The binder covers a stretch of β-sheet, the loops around it and the start of a helix on its target, a Nudix hydrolase domain-containing protein from Bacillales. This surface mixes aromatic and aliphatic side chains with polar and charged ones. No binding was measured: every structure and outcome here is a prediction.

Target sequence: MFIVNVEGAIRKNDKWLIIERSKKEEHAGGWLSLVGGKVDIEGNSSDILERTVKREILEEVGVSVKDRLNYVHSTSFVTDTGENVVDIVFLCEYESGEAFSKSHDEVEEVLWLTTDEILNHPNSPIYLKESINQAEALIRIHSS

Starting minibinder, 78 residues: MNMFERMSIEQKADLLARLQRVIEAQPGAEDAARRVQSLIDQFRASGNDPEIFKSIGDQLDALWQDYPNIEQGVLYKR

Backbone model:
């Protein structure tokens, strides 16, 4: 049984929308992350991954992204409570809204960071850097 | 200063305990398991020495480079 998680690598100009996880969090307060969340059970439906990531972005940071998303990569991992997770990262283009910490229990701060700033940030996990690098590579492929 | 160094003593112990649980749930993770047990042993023997904490953090950073999906499992928000 898998938990399905989706994340949005949101691009605006030369920057990515990154959140600092709430310091109220038991395990990972202060670490940098993409915006995202779990896919909910909704019965028979289509496009659930894309609709979920768009919803989570709006709910957590108040931003809307353009309709077209691009798949970046996926990962599979086991949590400290033994849960199996598939995480799916989408490249999202910013459309509208001023980003802010809308979900205070989850988001301590919202940051717009360049790729270099993320890669050099002391609170950036390696897996975040890998997702950002892959999203950046995808942009370059589509631009050439 | 690495991320492990900046944690409180309780946060350091919690991270290592969560990491051990992720490893125990992971099939075929013998190399990672040995490295994690070594880090736990170093932490227990540290006497809270900042030089040992720096070394543990550097070894964790190397571990994350080799096993980023283990890092992801440790940091996953439920």
């Amino acid at each position: 049984m898998f938990i399905v998680n989706v994340e949005g690598a949101i691009r605006k100009n030369d920057k990515w929308l990154i959140i600092e996880r709430s310091k109220k969090e038991e395990h990972a307060g202060g670490w940098l992350s993409l915006v995202g969340g779990k896919v909910d059970i909704e019965g028979n439906s289509s496009d659930i991954l894309e609709r979920t990531v768009k919803r989570e972005i709006l709910e957590e940071v108040g931003v809307s992204v353009k309709d077209r998303l691009n798949y970046v990569h996926s990962t599979s991992f086991v949590t400290d409570t033994g849960e199996n997770v598939v995480d799916i990262v989408f490249l999202c283009e910013y459309e509208s809204g001023e980003a802010f910490s809308k979900s205070h229990d989850e988001v301590e701060e919202v940051l717009w960071l360049t790729t270099d700033e993320i890669l050099n940030h002391p609170n950036s996990p390696i897996y975040l850097k890998e997702s950002i690098n892959q999203a950046e590579a995808l942009i370059r492929i589509h631009s050439s | 200063m690495n991320m492990f160094e900046r944690m409180s003593i309780e946060q350091k112990a919690d991270l290592l305990a969560r990491l051990q649980r992720v490893i125990e749930a992971q099939p075929g993770a013998e190399d990672a398991a040995r490295r994690v047990q070594s880090l736990i042993d170093q932490f227990r023997a540290s006497g809270n020495d900042p030089e040992i904490f720096k070394s543990i953090g550097d070894q964790l950073d190397a571990l994350w480079q080799d096993y980023p999906n283990i890092e992801q499992g440790v940091l996953y928000k439920r």

Each design is made from the best one so far, called the parent, and compared with it. Swaps always refer to the binder.

R21P replaces an arginine in helix 1 that forms a salt bridge with target Asp80 and hydrogen-bonds to its backbone. The predicted effect is negative. Proline still touches Asp80 but makes neither bond, and binder Arg18 takes up a salt bridge there. Lost polar contacts and proline's strain on a helix may both contribute.

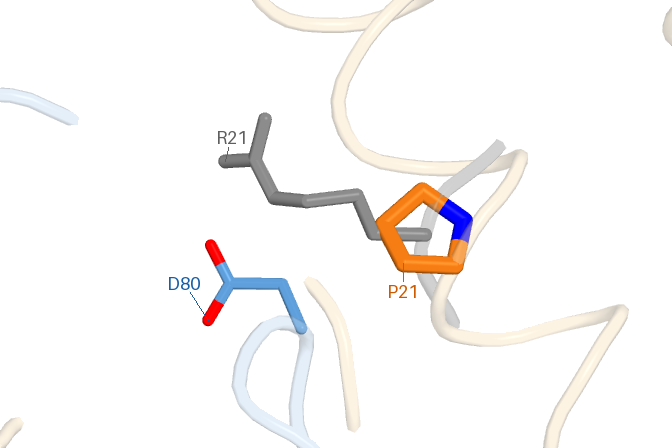
R21P beside target Asp80, with the old side chain gray, the new one orange and the target blue. Here and below, any dashes link polar atoms that lie close in one sampled model; the discussion ignores those that don't recur across predictions.

Q65E changes a helix 3 glutamine lying against target Ile126. The design scores about level with the parent, which stays. Glutamate keeps the contact, suggesting that its similar shape serves regardless of charge.

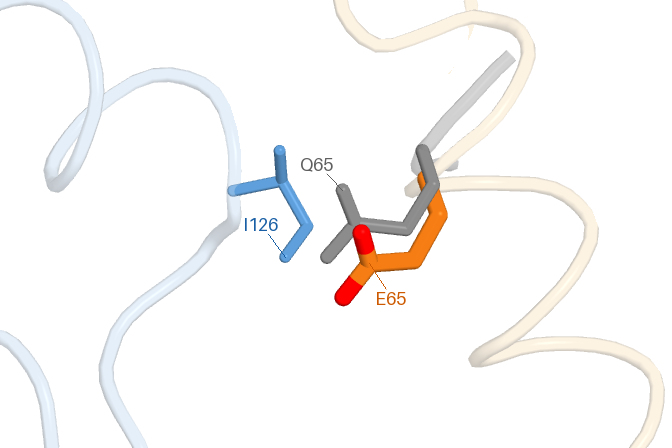
Q65E beside target Ile126.

D14E, A25L, G73W and L75R come together. In helix 1, Asp14 grazes target Glu26 and His27, and Ala25 meets target Val78. In helix 4, Gly73 skims target Phe77 through Asp80, while Leu75 rests on target Trp31, Pro125 and Tyr127, its backbone hydrogen-bonded to target Arg21. This is a far poorer predicted binder. It has no reliable modelled placement, so contacts cannot explain the result.

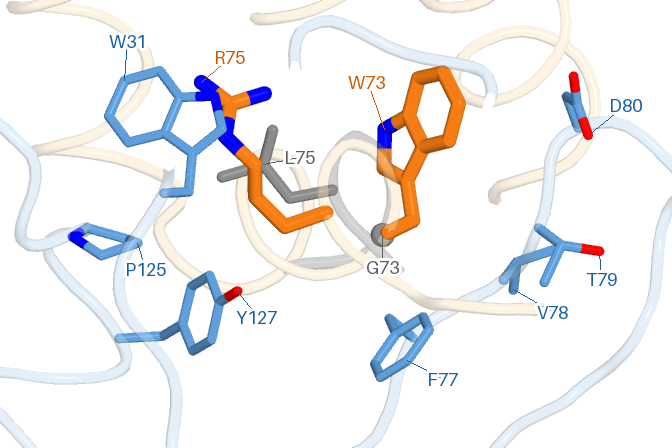
L75R and G73W with target Trp31, Phe77, Pro125 and Tyr127.

E71Q alters a helix 4 glutamate that lies against target Pro125, Ile126 and Tyr127 and hydrogen-bonds to the backbone of the latter two. The predicted effect is positive, and this design becomes the parent. Gln71 still touches Pro125 and Tyr127 and keeps the bond to Ile126. Since some contacts are lost, the gain may come from the lower cost of partly burying a neutral amide among nonpolar groups.

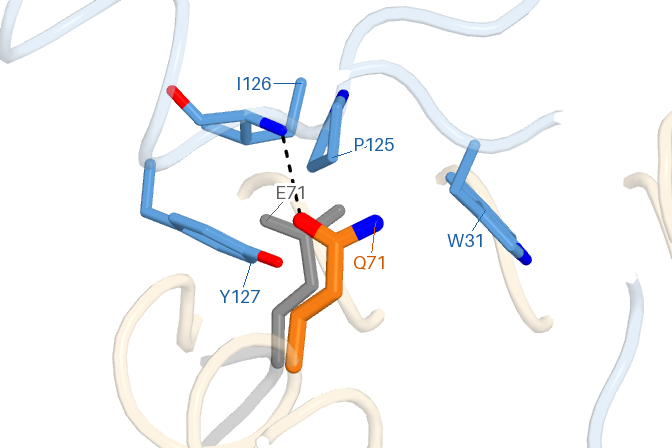
E71Q with target Trp31, Pro125, Ile126 and Tyr127.

The next design combines M3A, D14T, W64I and K77M. Loop residue Met3 sits on target Trp31 and Asn123. The others make only glancing contact: Asp14 with target Glu26 and His27, Trp64 in helix 3 with target Ile126, and Lys77 in the tail with target Arg21 and nearby glutamates. The design scores far below the parent. Thr14 and Ile64 settle against His27 and Ile126, but Ala3 hardly reaches Trp31, and binder Ala25 and Pro68 lose contacts. Reduced nonpolar packing may be responsible, though no swap can be singled out.

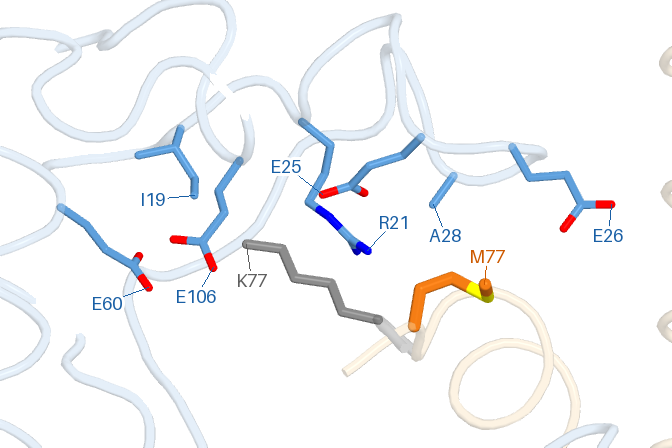
K77M with target Arg21, Glu25, Glu60 and Glu106.

D14K reverses the charge of the aspartate at the edge of target Glu26 and His27. The predicted effect is neutral, and the parent stays. Lys14 gains a salt bridge to Glu26, perhaps offset by binder Arg21 losing its hydrogen bond to target Asp80 and binder Ala25 leaving target Val78.

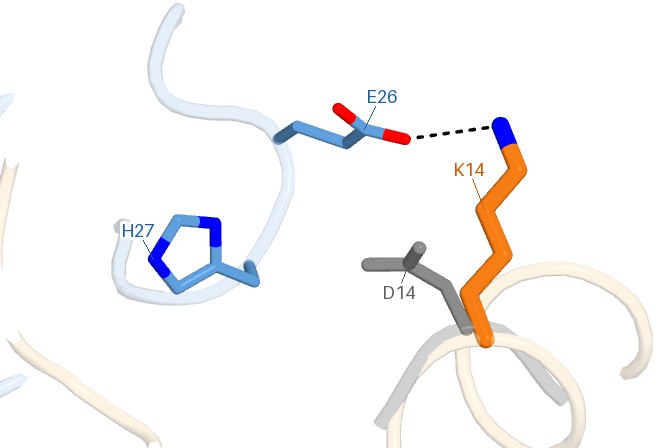
D14K beside target Glu26 and His27.

V22H replaces a helix 1 valine tucked against target Thr79 and Asp80. The swap is computed to be strongly unfavorable. Histidine hydrogen-bonds to the backbone of target Val78 and Thr79, but binder Arg18 and Arg21 lose contacts with Asp80. The larger ring probably makes its bonds at its neighbors' expense.

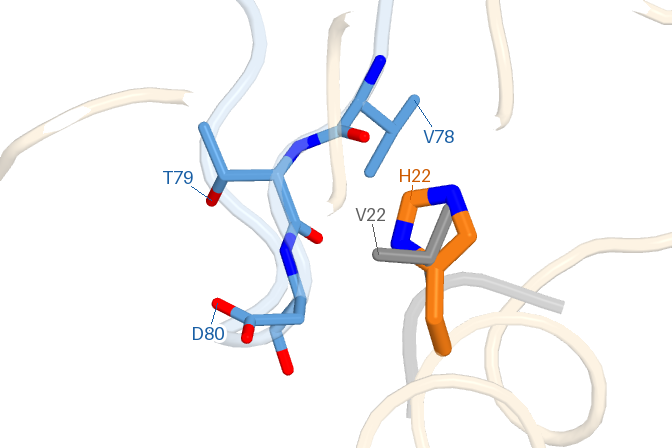
V22H with target Val78, Thr79 and Asp80.

P68F, Q72H, Y76I and K77H span helix 4 and the tail. Pro68 touches target Ile126 and Glu130, and Gln72 hydrogen-bonds to target Thr75 while touching Phe77 and Tyr127. Tyr76 lies across target Asn5, Lys38, Phe77, Thr79 and Val85, whereas Lys77 is scarcely engaged. The predicted effect is strongly negative. All the new side chains touch the target, but His72 lacks the Thr75 bond, and of tyrosine's partners Ile76 keeps only Phe77. Reduced coverage of the sheet is one plausible cause.

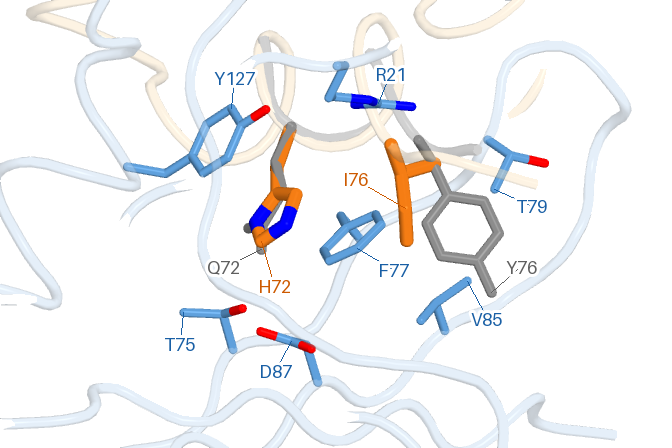
Y76I and Q72H with target Thr75, Phe77, Val85 and Asp87.

Another design carries R6K, P68V, G73S and L75Y. Loop residue Arg6 hydrogen-bonds to target Asn123, Pro68 meets the target helix, Gly73 skims the sheet, and Leu75 occupies the patch around target Trp31. It is a much poorer predicted binder. Lys6 loses its bond, Val68 adds target Tyr127, Ser73 bonds to the backbone of target Val78, and Tyr75 trades target Pro125 for Ala28. Added bulk may unsettle helix 4, but the swaps' effects cannot be separated.

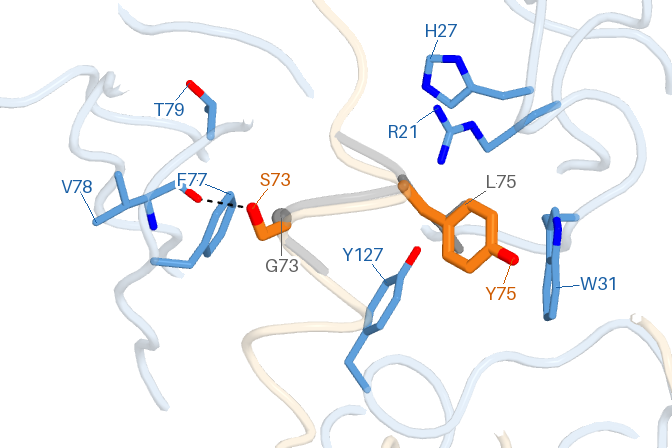
L75Y and G73S with target Trp31, Phe77, Val78 and Tyr127.

L75E puts an acid in place of the leucine on target Trp31, Pro125 and Tyr127. The design scores below the parent. Glu75 keeps Trp31 and the backbone bond to target Arg21 but leaves Pro125 and Tyr127, probably because a carboxylate suits these rings poorly.

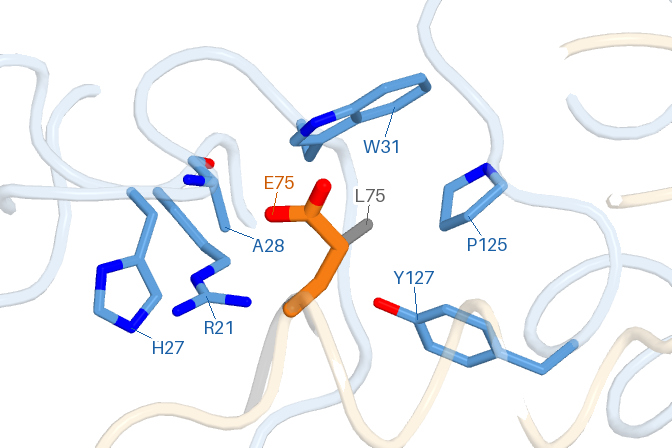
L75E with target Arg21, Trp31, Pro125 and Tyr127.

M3P, D14K, Y76W and R78D are made at once. Met3 touches target Trp31 and Asn123, Asp14 is close to target Glu26, Tyr76 covers the sheet, and the terminal Arg78 forms a salt bridge with target Asp80. The combination is computed to be favorable and becomes the parent. Pro3 keeps Trp31, Lys14 pairs with Glu26, and Asp78 has no lasting contact. Trp76 retains all of tyrosine's partners and adds target Ile3. The broader ring is a plausible contributor, since D14K alone is neutral, but no design isolates it.

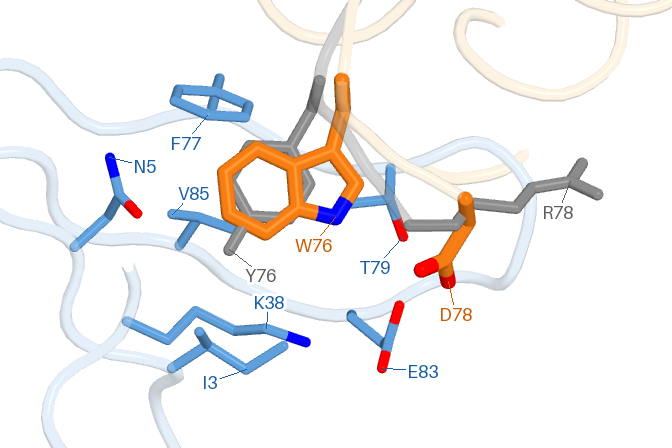
Y76W and R78D with target Ile3, Asn5, Lys38, Phe77, Thr79 and Val85.

L15I changes a helix 1 leucine that just brushes target His27. Predicted binding is essentially unchanged, and the swap is not kept. Isoleucine makes fuller contact with His27, apparently too small a gain to matter.

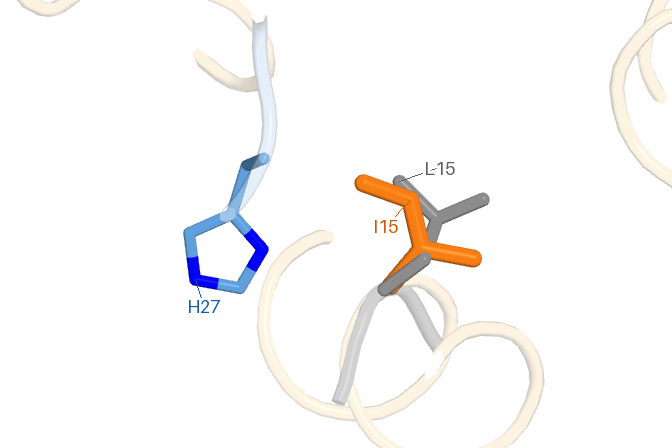
L15I beside target His27.

G73W, now alone, replaces the helix 4 glycine that lightly touches target Phe77 and Val78. The design scores far below the parent. Trp73 lies against Phe77, but binder Trp76 loses target Ile3 and binder Arg18 no longer rests on target Asp80. Glycine probably allows a close approach that the large ring obstructs.

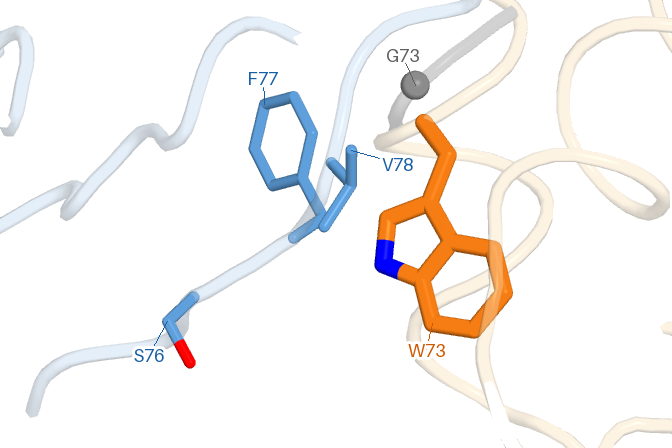
G73W with target Ser76, Phe77 and Val78.

R18S shortens a helix 1 arginine that leans on target His27 and forms a salt bridge with target Asp80. The result is a poorer predicted binder. Serine hydrogen-bonds to Asp80 but loses His27 and the charge pairing, which new contacts elsewhere apparently do not make up for.

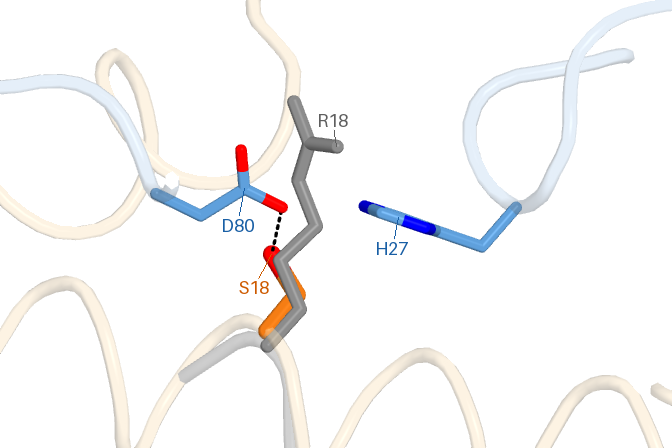
R18S with target His27 and Asp80.

K14F replaces the lysine paired with target Glu26. The swap is computed to be strongly unfavorable. Phe14 finds no stable partner, the binder shifts, and contacts with target Ile126 and Ala28 are lost. The missing salt bridge is unlikely to be the whole reason, since aspartate does about as well as lysine in an earlier parent. A large nonpolar ring may simply suit this polar edge badly.

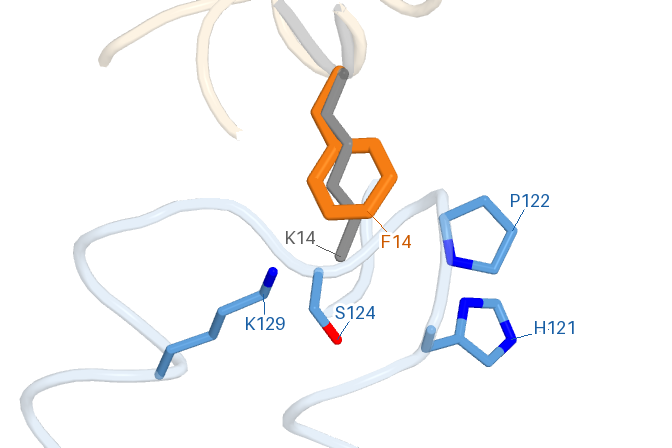
K14F, with the old binder laid onto the new pose, and target His121, Pro122, Ser124 and Lys129.

R6M changes the loop arginine that hydrogen-bonds to target Asn123. The design scores on a par with the parent, which is retained. Methionine makes no persistent contact, so that bond seems to contribute little.

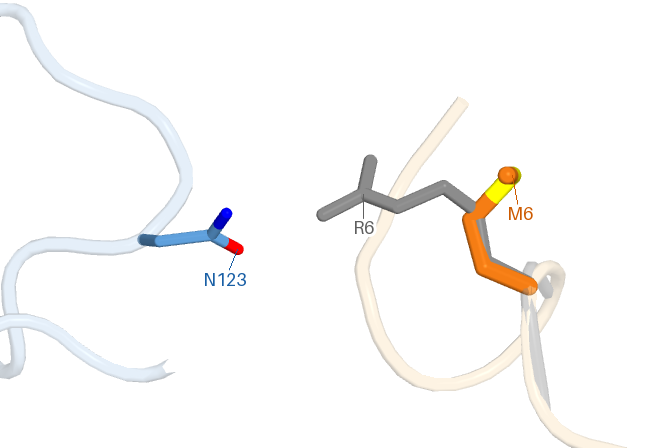
R6M with target Asn123.

R18K, R21Y, Q26F and L75F form one design. Binder Arg18 and Arg21 both pair with target Asp80, loop residue Gln26 touches target Val78, and Leu75 sits among target Ala28, Trp31, Pro125 and Tyr127. The predicted effect is strongly negative. Lys18 and Phe75 keep the old contacts, while Tyr21 touches target Asp80 and Thr81 without a salt bridge and Phe26 leaves Val78. These losses may matter, but no single swap can be blamed.

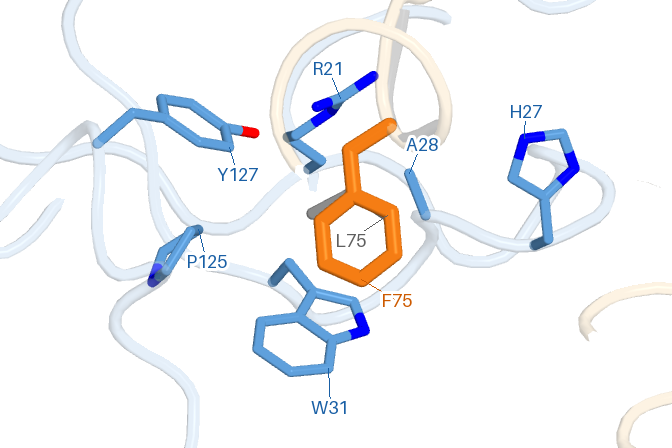
L75F with target Ala28, Trp31, Pro125 and Tyr127.

The best design overall carries E71Q together with M3P, D14K, Y76W and R78D. It is a far better predicted binder than the start, and its interface is modelled with confidence.

Final sequence: MNPFERMSIEQKAKLLARLQRVIEAQPGAEDAARRVQSLIDQFRASGNDPEIFKSIGDQLDALWQDYPNIQQGVLWKD

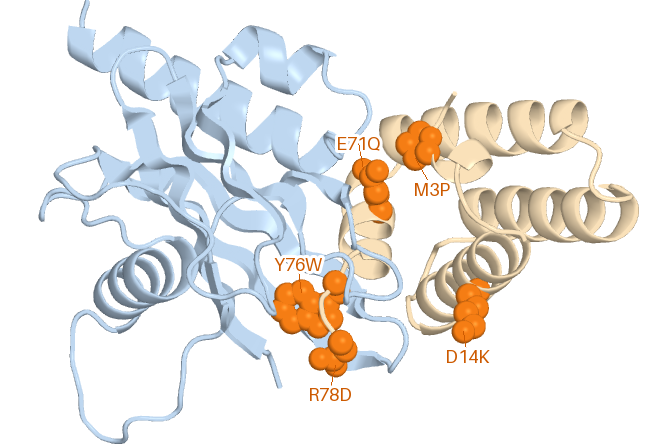
The final complex, with the target pale blue, the binder pale orange and side chains that differ from the start as orange spheres.

Against this target, the predictions favor an interface carried by helix 4 and the tail. They prefer a broad aromatic at binder position 76 to cover the sheet, leucine at 75 on target Trp31, Pro125 and Tyr127, a neutral amide at 71 and glycine at 73. Binder Gln72 supplies a hydrogen bond to target Thr75, though it is never tested alone. On helix 1, they favor arginines at 18 and 21 around target Asp80, a compact valine at 22 and a charged residue such as lysine at 14.

Binder positions 6, 15 and 65 tolerate the single swaps tried. The predictions argue against bulky rings at 14, 22 or 73, an acid at 75, a short side chain at 18 and proline at 21, and more broadly against gaining a contact by displacing those of neighboring residues.